# Editing a minibinder against a DUF1499 protein

The target is a DUF1499 domain-containing protein from Desulfobulbaceae, possibly one domain of it.

Target sequence: MLKNGRTPDAVGLRQGRLSPLPPTPNAVSSQTEDEQRHVAPLAFTGDRQETHQALRQAITGYPGKVKIVTDTPAYIHCVFSSATFGFRDDVEFLLDDTSHVVHFRSASRLGYSDLGVNRRRYAALAALYRRPPRQ

Starting binder, 66 residues: QIDLDNLTPEQRDVLGMLPNIVRRFRRIVDDLYDPDVSPRDVLDQIEDFIAEAARFYLTFRSVFFQ

Predicted starting complex, target first:
């Protein structure tokens, strides 16, 4: 079974939290204790429904090949595929209605180093997320 | 040495990417000769290819030589 084509066991929620990161430098998370791979969570843009809609718009507006695998009111899992070589990265959003933040996990399926791809995509998604929709 | 009879799943995935690399390179070459494709668009394709090739090299090294 091919690893790049298979959803990793780590994808999904564990007791309401995103999974810990693998030990390799090819992942980032807002729920990691590892400061080198930590990214700040996103503030809600309104209530949970409005925040969820803004996340969906950011995902679909991002220039890249994406498949949304799971989409619930509190959780989104999507897979990004690199255009040339087909590297697959799992991206997860957890909408925490208690703290009004969106937690994030982005991890590559293959390799050792992603050369910063997961962090740069998060920065781009966050910028799209923060952009208000046109009236 | 690469043992083609006993590949790990990661090694198989890496080798399985090679046809996509060949197809992408061929497309870049085709676009070079297409008068409707701007030189900037061709340069962008080359830059993307080089960036992904670097990631591929590190992945290949990690699964075959680690």

The site consists mostly of loops and spans the target's Met1 to Asn4, Ser82 to Asp89 and Ser108 to Val117. Two binder helices face it. All structures and binding outcomes here come from computation, not measurement. Each mutant is made from the best design so far and compared with it, and every edit is in the binder.

## Mutant 1

What happens with Arg24 to Gly, Leu58 to Phe and Thr59 to Arg?

Prediction: The mutant is predicted to bind much worse and is dropped. The original residues touch the target's Thr84 (from position 24), Leu115 (from 58), and Phe87, Leu110 and Gly111 (from 59). The mutant has no reliable pose, and no single edit can be blamed.

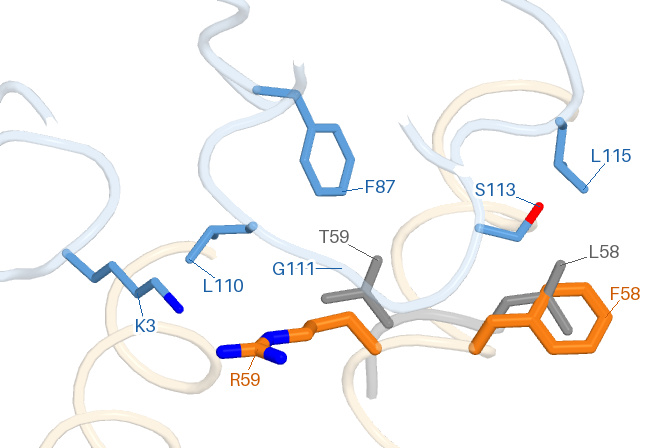
Thr59 to Arg and Leu58 to Phe near the target's Phe87, Leu110 and Leu115, with old side chains gray, new ones orange and target residues blue. Each close-up shows one of several predicted models, with close polar atoms joined by dashes; only those that persist from model to model count as bonds in the text.

## Mutant 2

What does Leu58 to Val do?

Prediction: The predicted effect is strongly negative, so Leu stays. Leu58, on the second helix, rests against the target's Leu115. With Val, the binder's placement becomes uncertain, and the contacts offer no explanation.

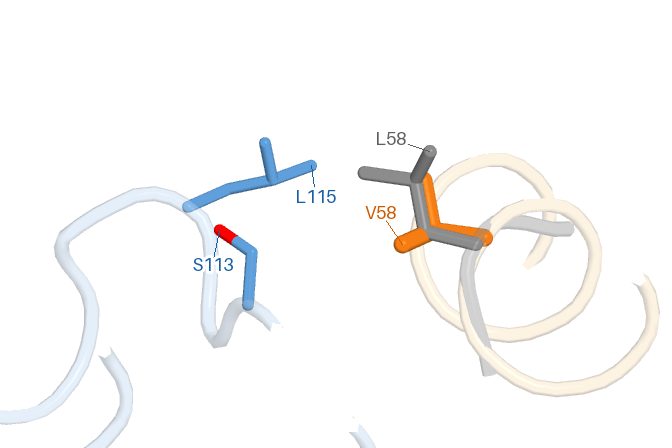
Leu58 to Val, overlaid on the earlier pose, with the target's Ser113 and Leu115.

## Mutant 3

How does Arg24 to Tyr fare?

Prediction: Predicted binding is about the same, and the edit is not kept. Both side chains lie against the target's Thr84 from the first helix, suggesting that this contact needs no positive charge.

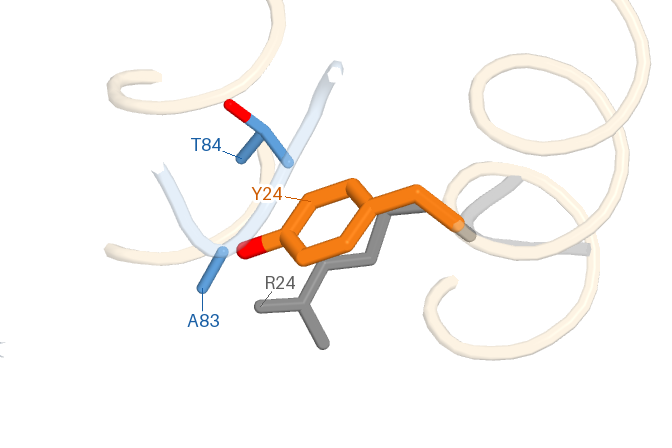
Arg24 to Tyr beside the target's Ala83 and Thr84.

## Mutant 4

What about Arg24 to Tyr, Phe56 to Tyr and Leu58 to Val together?

Prediction: This mutant is predicted to bind better and becomes the best design so far. Each position keeps its target partners: Thr84 for 24, Phe85 and Phe87 for 56, and Leu115 for 58. The binder's Met17 also reaches the target's Leu110.

Tyr56 is the only edit not already tried, but it is not tested alone and may depend on the others. Val58, so costly by itself, is tolerated in this combination.

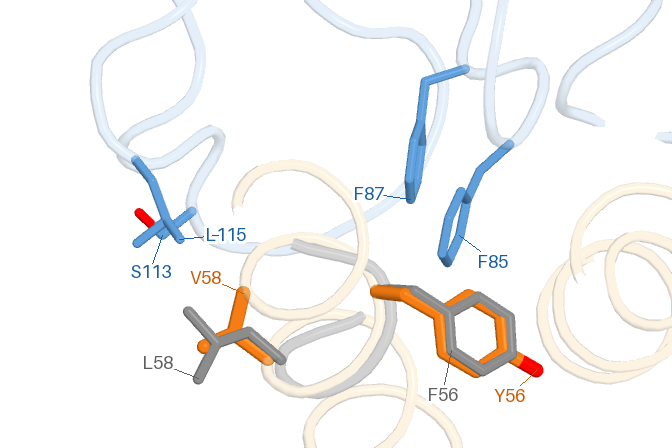
Phe56 to Tyr and Leu58 to Val with the target's Phe85, Phe87 and Leu115.

## Mutant 5

Does Tyr24 to Thr change anything?

Prediction: The predicted effect is neutral, and Tyr stays. Thr keeps the contact with the target's Thr84 and adds a hydrogen bond to its backbone. Position 24 seems to accept quite different side chains.

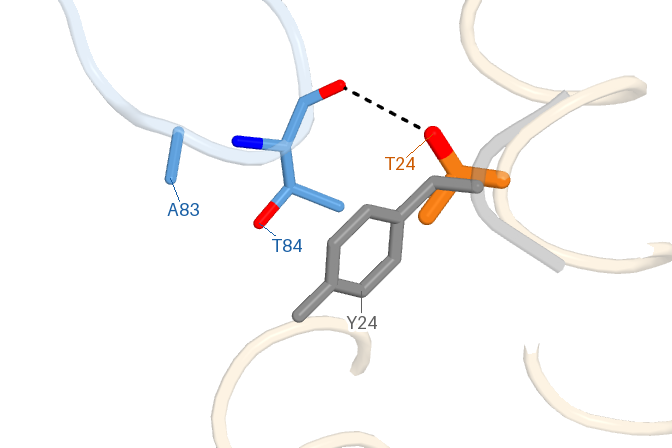
Tyr24 to Thr beside the target's Ala83 and Thr84.

## Mutant 6

What follows from Glu10 to Tyr?

Prediction: The mutant is predicted to bind far worse and is discarded. Glu10, on the first helix, forms a salt bridge with the target's Lys3. Tyr instead lies against the target's Leu110 and Gly111, hydrogen-bonding to the Gly111 backbone. The binder's Pro9, Arg12 and Asp13 also lose interactions with the target's Leu2. The charge pair probably holds this end of the helix in place.

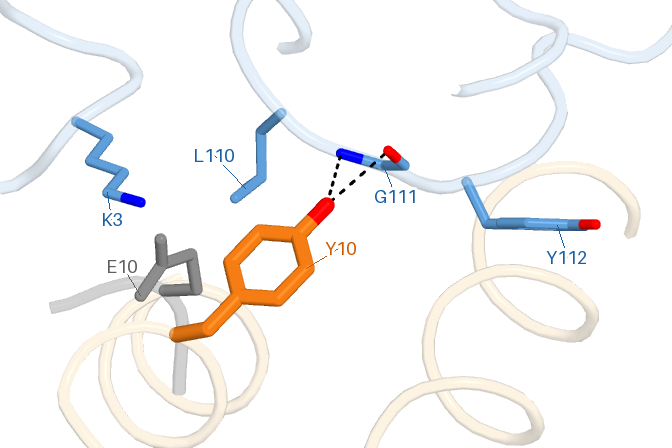
Edit Glu10 to Tyr among the target's Lys3, Leu110, Gly111 and Tyr112.

## Mutant 7

What is the effect of Arg55 to Val?

Prediction: The predicted effect is negative, so Arg stays. From the second helix, Arg55 makes a salt bridge with the target's Asp89 and a hydrogen bond with its Ser108. Val still touches the target's Phe87 and Asp114 and adds Leu115, but that packing apparently cannot replace the polar bonds.

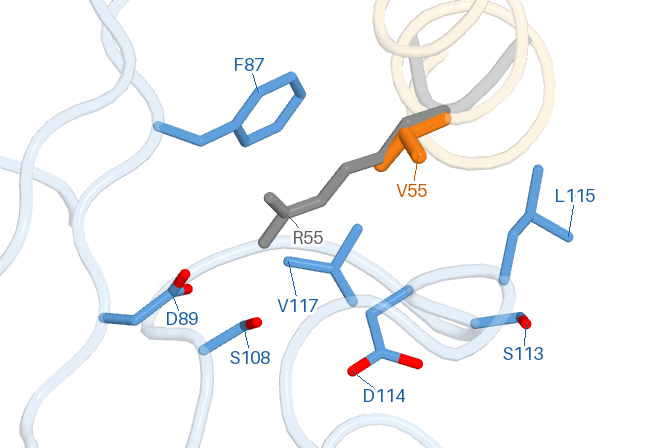
Arg55 to Val with the target's Phe87, Asp89, Ser108, Asp114 and Leu115.

## Mutant 8

How does Asp13 to Asn turn out?

Prediction: It is predicted to bind much worse and is not kept. Asp13, on the first helix, hydrogen-bonds to the backbone of the target's Leu2, Lys3 and Asn4. Asn loses all these bonds and touches only the target's Leu2 and Leu110. A carboxylate is well suited to gathering backbone NH groups, which may be why a neutral amide of the same size falls short.

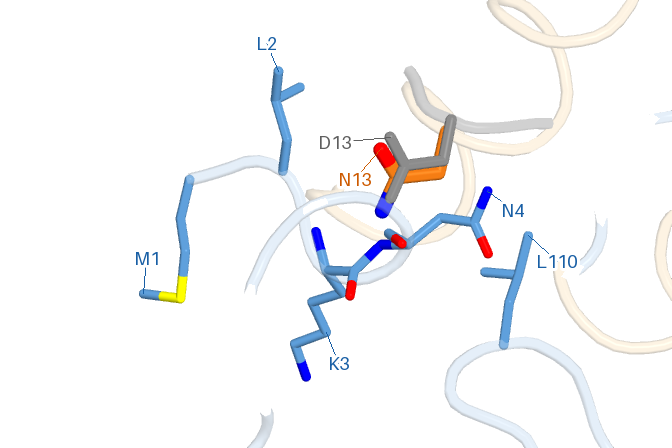
Asp13 to Asn with the target's Met1 to Asn4 and Leu110.

## Mutant 9

What comes of Met17 to Ile?

Prediction: The predicted effect is large and negative, and Met stays. Met17, on the first helix, nestles against the target's Phe87 and Leu110. Ile keeps both and adds Phe85, but the binder's Glu10 and Thr59 lose touch with the target's Leu110. A stiff, branched side chain may disturb neighbours that flexible Met accommodates.

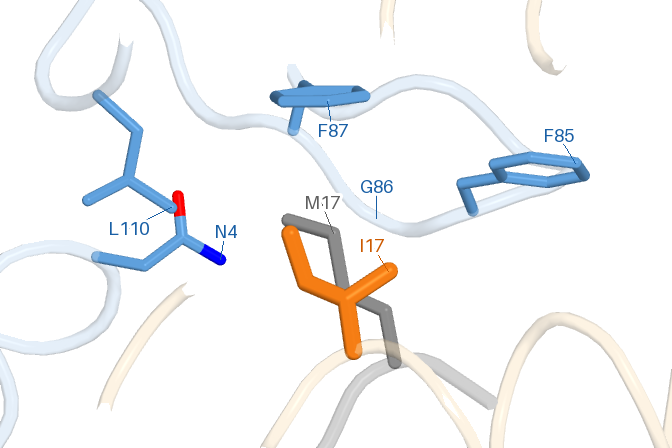
Met17 to Ile with the target's Phe85, Phe87 and Leu110.

## Mutant 10

What happens with Ile21 to Gly?

Prediction: The mutant is predicted to bind better and is the new best design so far. Ile21, on the first helix, presses on the target's Phe85, whereas Gly only grazes Thr84 and Phe85. The binder's Met17 now touches that Phe85, so removing bulk may let the ring settle more comfortably.

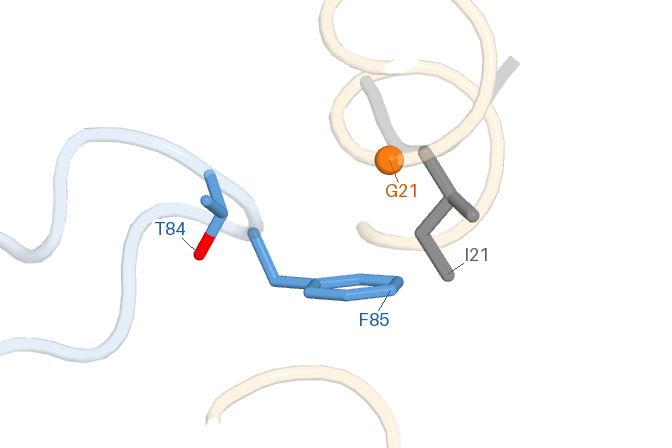
Ile21 to Gly beside the target's Thr84 and Phe85.

## Mutant 11

How do Arg12 to Leu, Ala51 to Glu and Ala53 to Ile fare together?

Prediction: The predicted effect is positive, and all three are carried forward. Position 12 still touches the target's Leu2 and position 53 its Phe85, while 51 has no lasting contact before or after. The binder's Glu52 gains hydrogen bonds to the backbone of the target's Thr84 and Phe85, giving up one to the Thr84 side chain. Leu and Ile plausibly suit their hydrophobic partners, but no edit is isolated.

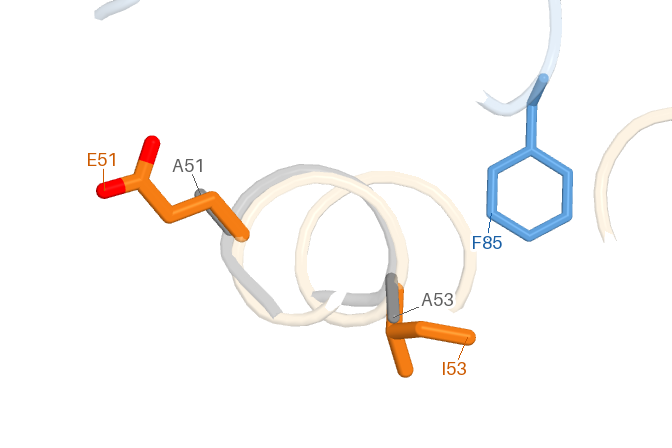
Ala53 to Ile and Ala51 to Glu with the target's Phe85.

## Mutant 12

What about Asn20 to Leu, Tyr56 to Met and Ser62 to Asp?

Prediction: Predicted binding is essentially unchanged, and the edits are left behind. Leu20 still touches the target's Phe85 but loses Asn's hydrogen bond to its backbone. Met56 keeps the target's Phe85 and Phe87, and Asp62 leans on its Tyr112, which Ser only brushes. Gains and losses may cancel.

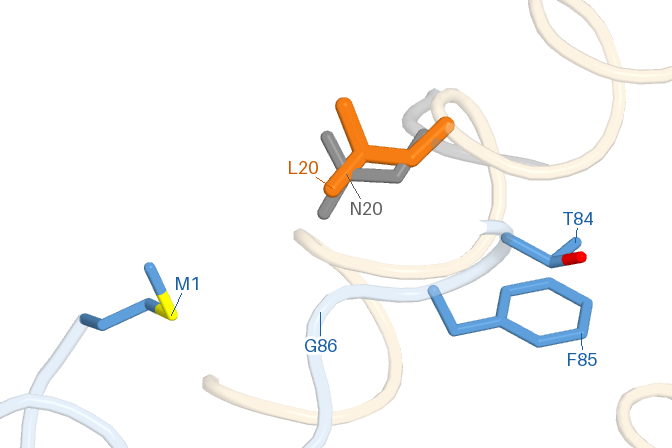
Asn20 to Leu near the target's Thr84, Phe85 and Gly86.

## Mutant 13

What do Pro9 to Tyr, Tyr24 to Phe and Glu52 to Asn do?

Prediction: This mutant is predicted to bind far worse and is dropped. No dependable pose emerges. Beforehand, Pro9 touches the target's Leu2, Tyr24 touches its Ala83 and Thr84, and Glu52 hydrogen-bonds to its Ser82 and the backbone of Thr84 and Phe85. Shorter, uncharged Asn may not sustain that network, though the other edits could contribute.

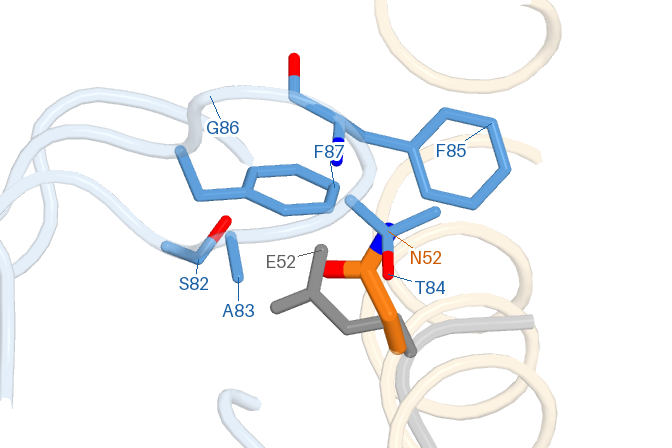
Edit Glu52 to Asn, overlaid on the earlier pose, with the target's Ser82 to Phe87.

## Mutant 14

What results from Met17 to Val, Glu52 to His and Tyr56 to Met?

Prediction: The predicted effect is strongly negative, and none is kept. The binder cannot be placed with confidence. All three original residues touch the target's Phe85. Met56 is tolerated in mutant 12, so suspicion falls on branching at 17 or losing the carboxylate at 52.

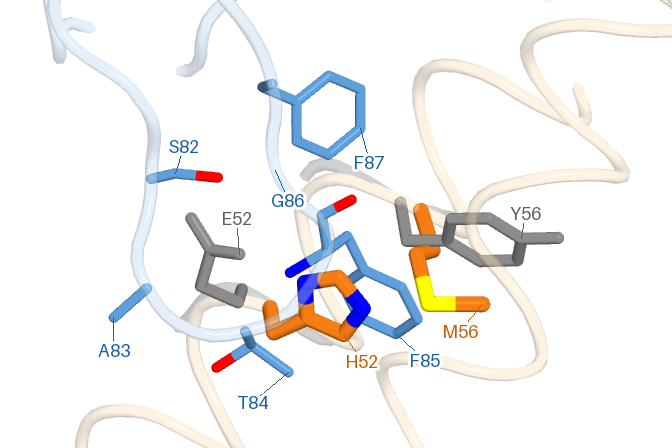
Edits Glu52 to His and Tyr56 to Met, overlaid on the earlier pose, with the target's Ser82 to Phe87.

## Mutant 15

How does Ser62 to Val fare?

Prediction: It is predicted to bind much worse, so Ser stays. Ser62, late in the second helix, only skims the target's Gly111 and Tyr112, yet the mutant has no trustworthy pose. Such light contact does not explain the loss.

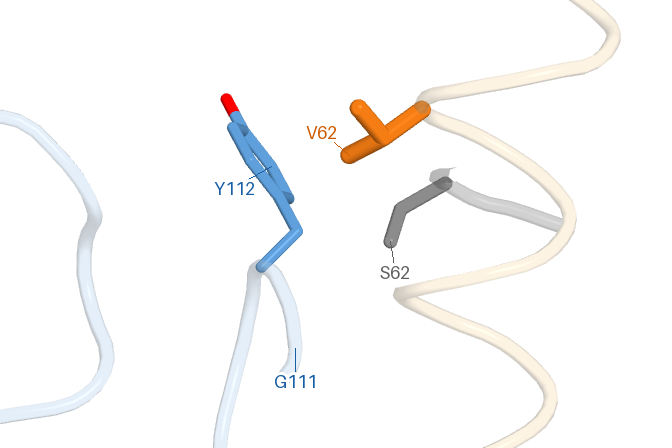
Ser62 to Val beside the target's Gly111 and Tyr112.

## Mutant 16

What happens with Met17 to Asn, Tyr24 to Leu and Arg55 to Ile?

Prediction: The predicted effect is large and negative, and the mutant is discarded. Its pose is unresolved. Asn puts a polar group where Met17 meets the target's Met1, Phe85, Phe87 and Leu110, and Ile cannot reproduce Arg55's salt bridge to the target's Asp89. Either could matter, and Leu24's share is unknown.

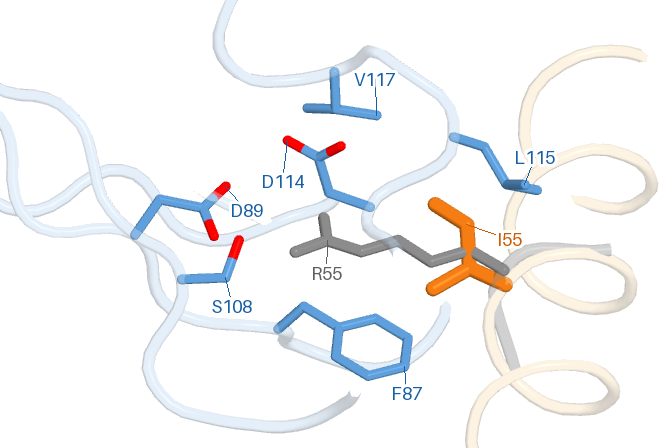
Arg55 to Ile, overlaid on the earlier pose, with the target's Phe87, Asp89 and Ser108.

## What this target wants

The best design overall is mutant 11, which combines Leu12, Gly21, Tyr24, Glu51, Ile53, Tyr56 and Val58. It is predicted to bind far better than the start, with a confidently modelled interface.

Final binder: QIDLDNLTPEQLDVLGMLPNGVRYFRRIVDDLYDPDVSPRDVLDQIEDFIEEIARYYVTFRSVFFQ

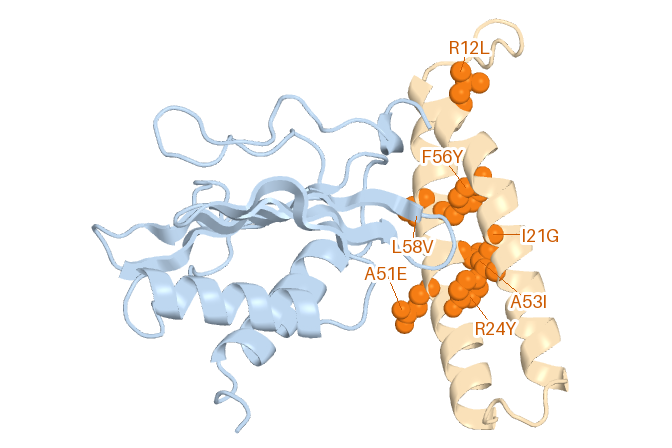
The final complex, with the target pale blue, the binder pale orange and side chains that differ from the start as orange spheres.

The predictions favor acidic residues at binder positions 10 and 13, facing the target's Lys3 and the backbone around it, and Arg55 facing its Asp89 and Ser108. They also favor keeping Glu52 against the target's Ser82 to Phe85, although it is never edited alone.

Around the target's Phe85 and Phe87, the predictions favor flexible Met17 and room at binder position 21, with Ile53 and Tyr56 supported only as parts of combinations. Position 24 accepts Arg, Tyr or Thr. The edits to avoid are those that remove the charged anchors, put a branched residue at 17 or Val at 62, or introduce Val58 alone into the starting binder.